User: The target is the TfoX N-terminal domain-containing protein from Paenibacillus.

Target sequence: MLYIGKLCLKYEGKAFASFFEEEMVFKLSGAPHANALQLAGAQLFDPSGKKRPMKDWVQVPYAHVESWMDYAEAALNQLREAGA

Starting binder: GEEEEEEKDLIEVMEKVQDIVENLGEDDNVDELVEKIVEAFKKKNKKVSKDFEKDLKDILKDLVKFKGKDPIKFARAIIKLFFLVRKVFFSSQ

Predicted starting complex, target first:
Amino acid sequence: MLYIGKLCLKYEGKAFASFFEEEMVFKLSGAPHANALQLAGAQLFDPSGKKRPMKDWVQVPYAHVESWMDYAEAALNQLREAGA
Amino acid sequence: GEEEEEEKDLIEVMEKVQDIVENLGEDDNVDELVEKIVEAFKKKNKKVSKDFEKDLKDILKDLVKFKGKDPIKFARAIIKLFFLVRKVFFSSQ
């Protein structure tokens, strides 16, 4: 079941995209992960700020807002495929 | 701060939207659902445009059309709704 939550999108109880401050984070793997990290200002999501980033989550600045929908869709598709 | 208040208001609007989507059925009147969502923004002192209302209506029509029938198109419409709602609170950036 797809869930539109307070600050995140979940599929079958698993988050795949979230707002963080004025940016977004996406759970990605493979080519979408690599492509997202190459965007200027993108980085691995480090919510603690103590250099312990979550390797599967890419934080994408608002400068790339036009790409956010595509990365959210990629994250959802990858999550659905992993569950199959 | 002001960012915390905006986030709280966004969360409350998202909760209303989630309730509507969870209870969405074939018999729902999309115009009434648009009015309910617009009222939730008004309660947070957010004024929305006619273009926003049109986009919202189109998304809700897609949700009604694809719920239980085309899970990929339904999910894409949900993602559009998510971004549309957030945009009201942060559209100046």

Reply: All structures and binding effects here are computed rather than measured.

User: What does Q18N+F66Y+F82Y do to the binder?

Reply: Predicted binding hardly changes. The pose shifts, and Asn18 loses glutamine's hydrogen bond to the target's Ile4 backbone. Tyr82 leaves target Ile4, Leu7, Cys8 and Leu9 but keeps Phe19 and hydrogen-bonds to the Glu21 backbone, perhaps compensating. Binder position 66 stays off the interface.

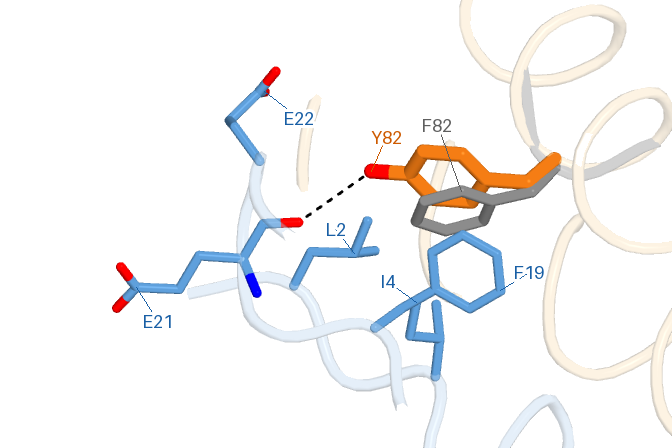
F82Y is overlaid in the new pose, old side chain gray and new orange, with target residues including Ile4, Phe19 and Glu21 in blue. Here and below, any dashes link polar atoms that lie close in one sampled model; the text counts only contacts that most of the models share.

User: What about E7Q+F82T?

Reply: The calculation is indifferent. Gln7 lets go of target Leu7, and the small Thr82 retains only target Phe19 from the ring's hydrophobic patch. These losses don't explain the level result.

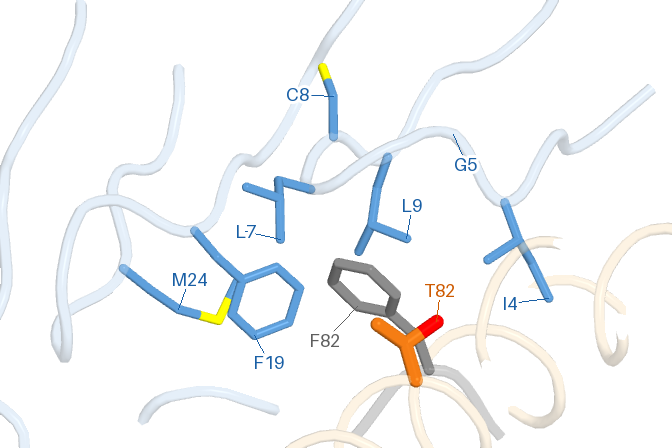
F82T appears with target Ile4, Leu7, Leu9 and Phe19.

User: And E22I+I78Q?

Reply: Modelled binding stays about the same. Binder position 22 loses only a glancing contact. Polar Gln78 gives up packing against target Leu2 and Ile4, possibly offset by binder Pro71 and Ala75 reaching target Tyr11 and Leu76.

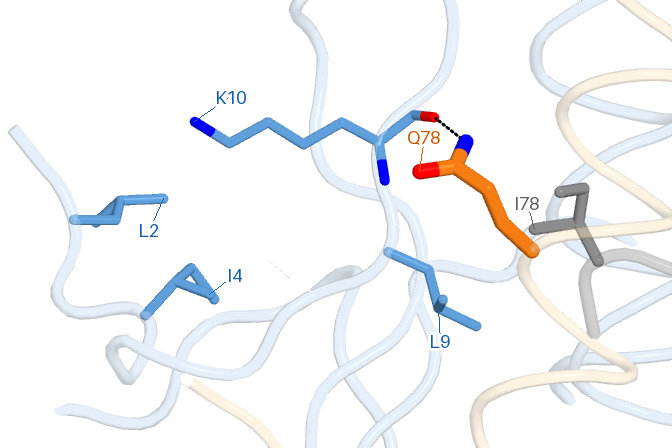
I78Q is shown with target Leu2, Ile4, Leu9 and Lys10.

User: How does E15D+Q93G fare?

Reply: It is neither favored nor disfavored by the calculation. Binder Glu15 and Gln93 only graze target Lys6 and Tyr62, so their shorter replacements probably have little to lose.

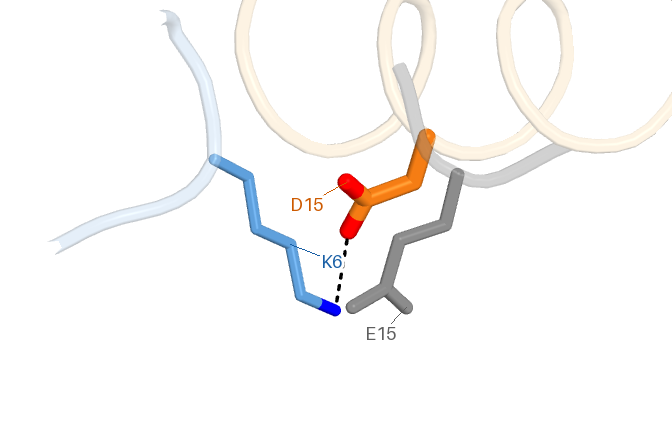
E15D is drawn with target Lys6.

User: What happens with E15T+R76T?

Reply: No real change is predicted. In the binder's fourth helix, Thr76 replaces arginine's salt bridge to target Glu73 with a hydrogen bond, which may be an adequate substitute. Thr15 makes no lasting contact.

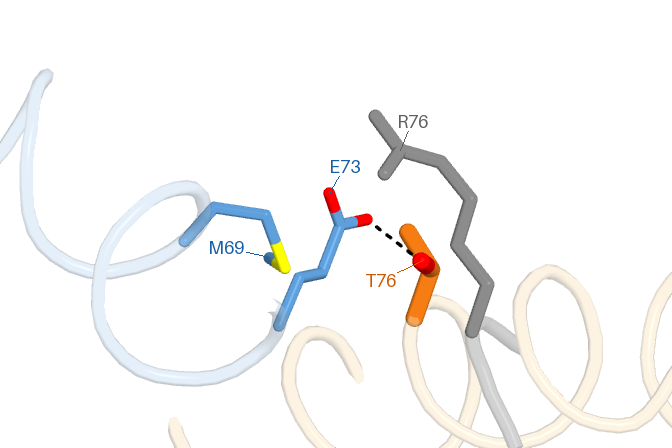
R76T appears with target Met69 and Glu73.

User: And L10M+M14E+R86K?

Reply: Computed binding is similar, in a shifted pose. Met10 loses target Leu7, while Glu14 moves there from target Ile4. Lys86 still lies against target Phe19 but lacks arginine's hydrogen bond to the Glu21 backbone.

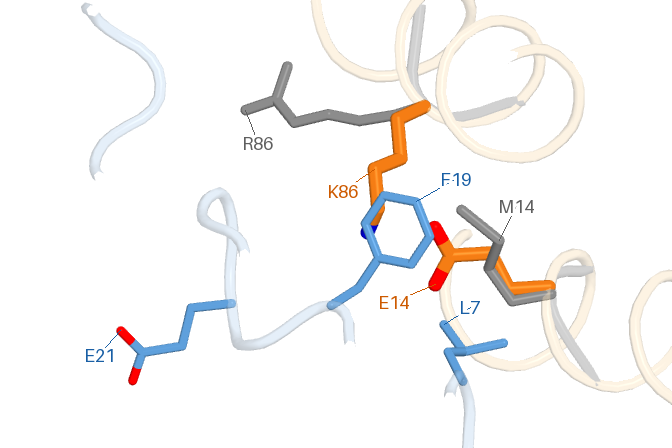
R86K and M14E are overlaid in the new pose with target Leu7, Phe19 and Glu21.

User: What about M14E+I72E+R86Y?

Reply: The calculation has no preference. Glu14 keeps target Ile4 and adds hydrogen bonds to the Lys6 and Leu7 backbone. Tyr86 trades a backbone hydrogen bond for packing against target Trp68, plausibly an even exchange. Binder position 72 still just brushes target Arg80.

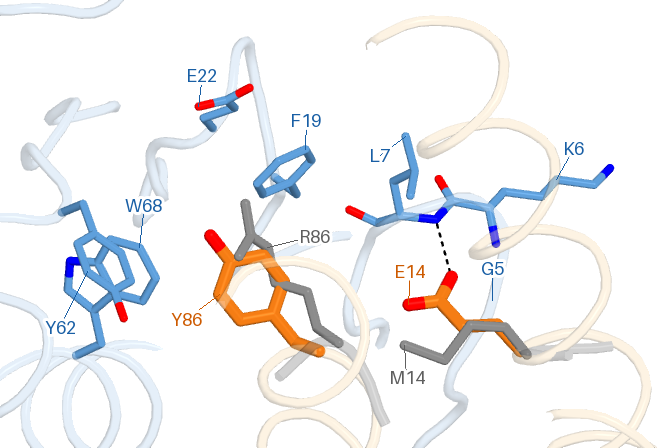
R86Y and M14E are shown with target Lys6, Leu7, Phe19 and Trp68.

User: What does I11A+Q18G+S91R do?

Reply: It leaves predicted binding much as it is. Ala11 and Gly18 shed contacts with target Tyr3, Ile4, Lys6 and Leu7, and Arg91 finds no partner. The pose shifts, and new packing by the binder's fourth helix may cover the first helix's losses.

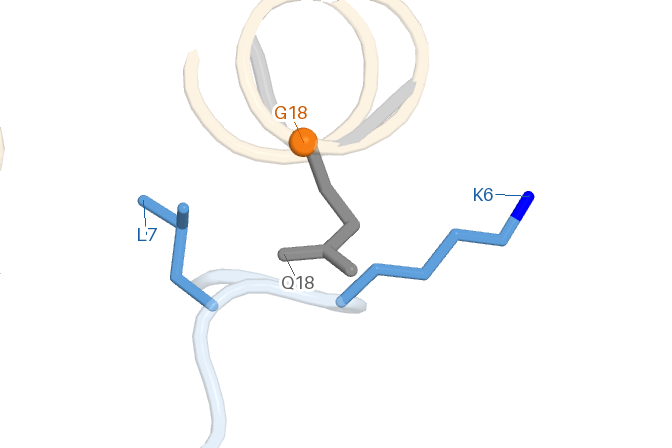
Q18G is overlaid in the new pose with target Lys6 and Leu7.

User: And L10I+I72L?

Reply: The prediction is essentially unchanged. Ile10 loses target Leu7, while Leu72 turns a faint touch on target Arg80 into packing, so the effects may cancel.

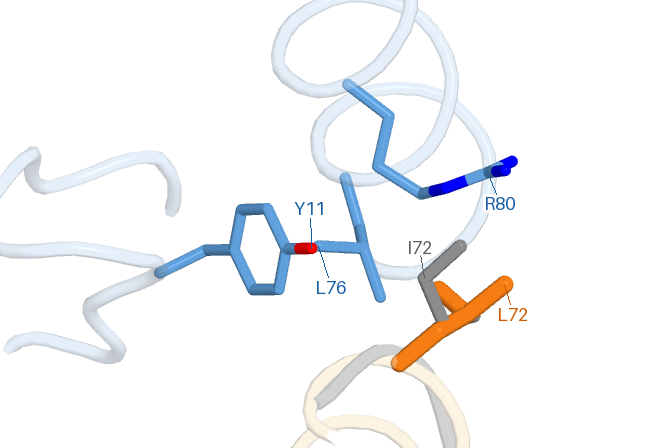
I72L is overlaid in the new pose with target Tyr11, Leu76 and Arg80.

User: How about M14L+P71Y?

Reply: This variant is computed to bind about equally well. Leu14 preserves methionine's hydrophobic contact with target Ile4. Tyr71 rests against target Tyr11 and Arg80, where proline only skims Arg80, yet the added packing brings no evident benefit.

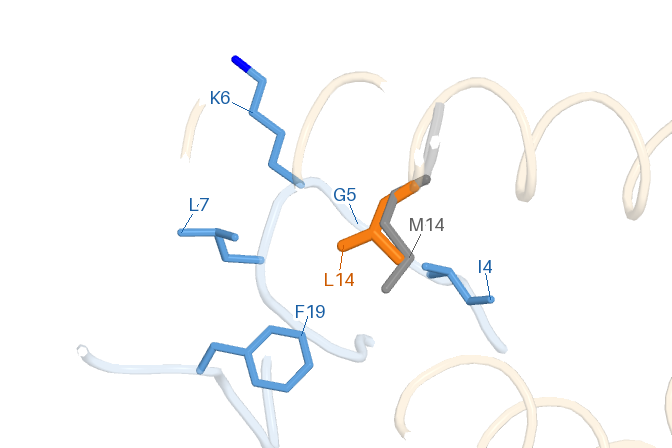
M14L appears with target Ile4, Leu7 and Phe19.

User: And M14L+F82M?

Reply: The calculation finds little difference. Here Leu14 moves from target Ile4 to Leu7, and Met82 holds only target Phe19. The starting design apparently doesn't depend on an aromatic ring at position 82.

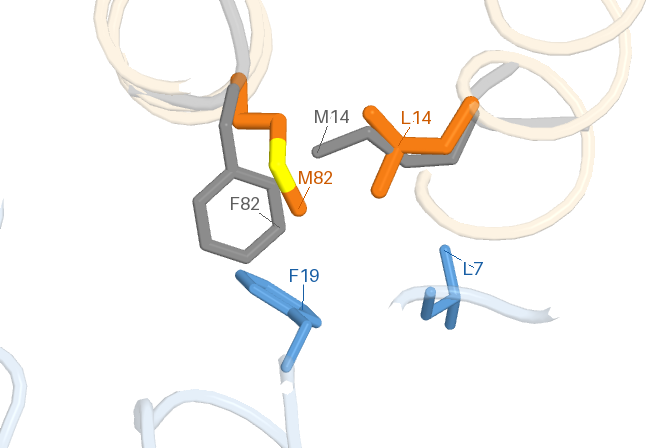
F82M and M14L are overlaid in the new pose with target Leu7 and Phe19.

User: What comes of I79Y+K80M+F83I?

Reply: Predicted binding is comparable, so the starting binder remains the best design so far. The pose, however, is different. Bulky Tyr79 covers target Val65, Trp68 and Met69 instead of Met69 and Ala72, and Met80 loses target Met69. Ile83 exchanges phenylalanine's broad hydrophobic contact for target Val65 alone.

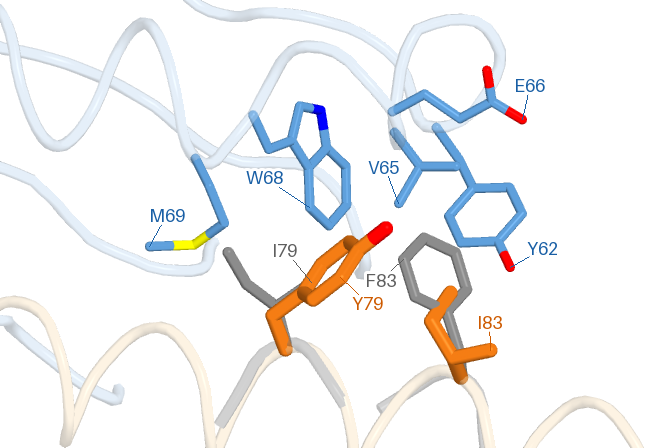
I79Y and F83I are overlaid in the new pose with target Val65, Trp68 and Met69.

User: What about E3K+F83I?

Reply: It is predicted to strengthen binding greatly and becomes the best design so far. Binder Phe83 lies against target Phe19, Met24, Trp68, Met69 and Ala72, whereas Ile83 sits on Val65 and Trp68. In the shifted pose, binder Ile79 and Phe82 both meet target Met24 and Trp68, and binder Glu7 comes near target Glu21 and Glu22. Lys3, like the glutamate it replaces, only grazes target Glu22.

The smaller isoleucine may let the fourth helix settle better, and lysine may suit the acidic neighborhood. Neither mutation is tested alone, and F83I brings no predicted gain alongside I79Y+K80M, so the credit goes to the pair.

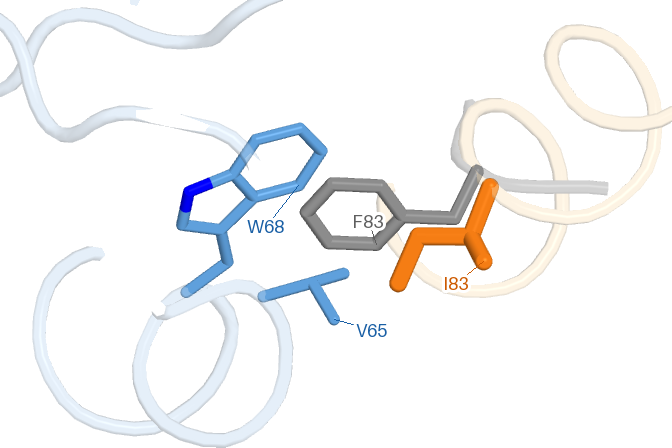
F83I is overlaid in the new pose with target Val65 and Trp68.

User: From there, what does I83R+F90M do?

Reply: The calculation strongly disfavors it, and neither mutation is kept. Arg83 holds target Val65 and forms a salt bridge with Glu66 but loses Trp68, and the pose shifts. Met90, in a binder loop, loses phenylalanine's packing against target Glu22. The new charge pair probably cannot repay the lost packing, though either mutation could be responsible.

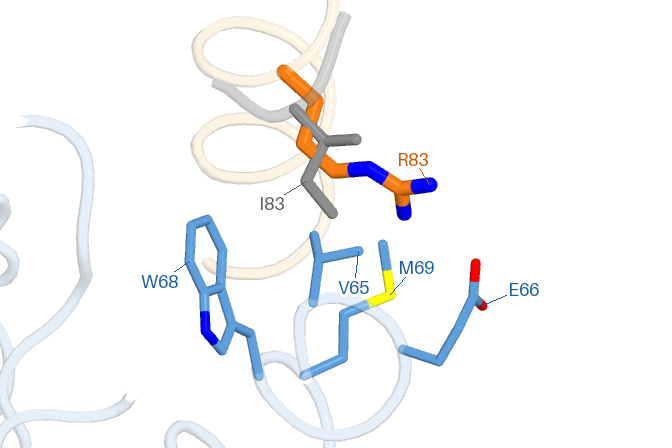
I83R is shown with target Val65, Glu66 and Trp68.

User: And E7I+I72V+I79V?

Reply: This variant is favored by the calculation and is now the best design so far. Ile7 still rests against target Glu21 and Glu22, but without glutamate's negative charge. Val72 keeps target Glu73 and Leu76, while Val79 keeps target Met24, Trp68 and Met69 and loses Ala72. Relief of charge repulsion is a plausible reason, although the valines may contribute.

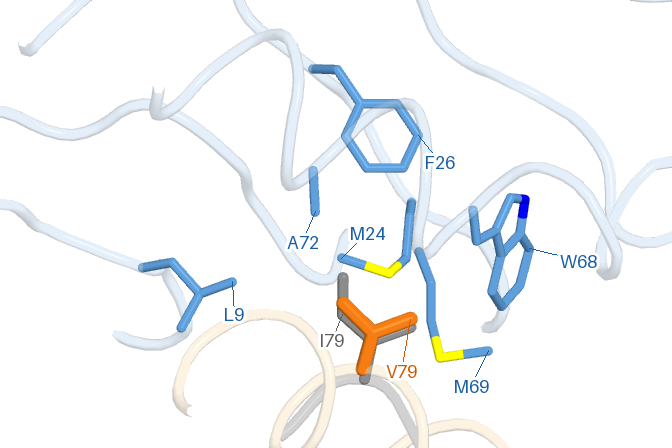
I79V appears with target Met24, Trp68, Met69 and Ala72.

User: How does I11T+S92P compare with that?

Reply: Modelled binding barely moves, so these are not carried forward. Before and after, binder positions 11 and 92 only skim target Leu7 and Tyr62, which probably explains their tolerance.

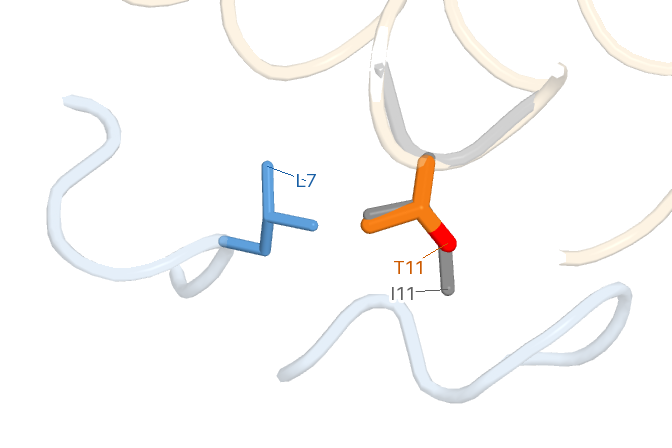
I11T is drawn with target Leu7.

User: What about Q18Y+P71L+F82E?

Reply: It is predicted to weaken binding sharply and is dropped. Binder Phe82 spans target Phe19, Glu22, Glu23, Met24 and Trp68, but Glu82 keeps only Phe19. Tyr18 loses glutamine's hydrogen bond to the target's Lys6 backbone and its contact with Leu7, while Leu71 adds target Leu76 and Arg80. Swapping a well-packed ring for a carboxylate near acidic residues is likely costly, but its effect isn't isolated.

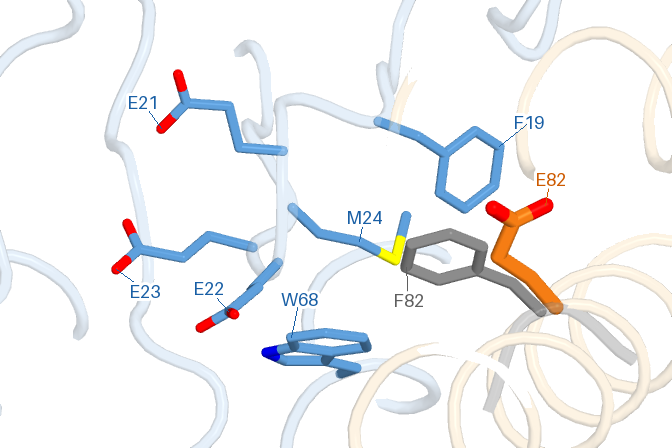
F82E is shown with target Phe19, Glu22, Glu23, Met24 and Trp68.

User: Which design is best overall?

Reply: The one carrying E3K+E7I+I72V+I79V+F83I, which has a confidently modelled interface and is predicted to bind far better than the start.

Final binder: GEKEEEIKDLIEVMEKVQDIVENLGEDDNVDELVEKIVEAFKKKNKKVSKDFEKDLKDILKDLVKFKGKDPVKFARAIVKLFILVRKVFFSSQ

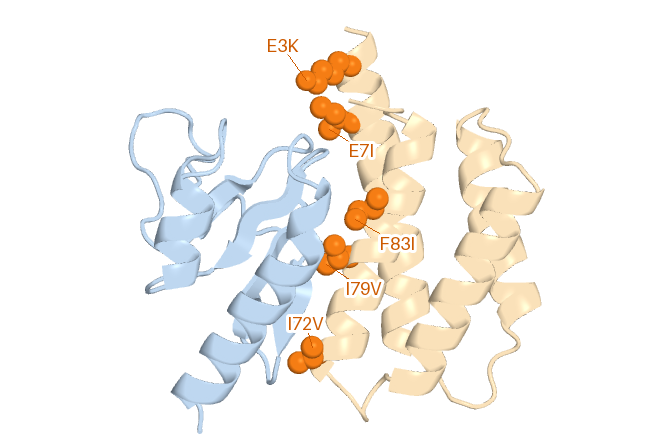
The final complex shows the target in pale blue and the binder in pale orange, with side chains that differ from the start as orange spheres.

User: What does this target want from a binder?

Reply: The predictions favor a hydrophobic face on the binder's fourth helix: Ile78 against target Leu9 and Phe19, with compact, branched Val79 and Ile83 flanking aromatic Phe82 over the target patch of Met24, Val65, Trp68 and Met69. In the final model, binder Arg76 pairs with target Asp70 and Glu73, and binder Arg86 with target Glu22. Nonpolar binder Ile7 and Phe90 also lie against that glutamate, while binder Gln18 hydrogen-bonds to the target's Lys6 backbone.

In this pose, the predictions argue against glutamate at binder positions 7 and 82, near the target's acidic Glu21 to Glu23, and against trading the packing at binder positions 83 and 90 for a salt bridge. Each preference is inferred from combined mutations, and extra contacts alone do not guarantee a predicted gain.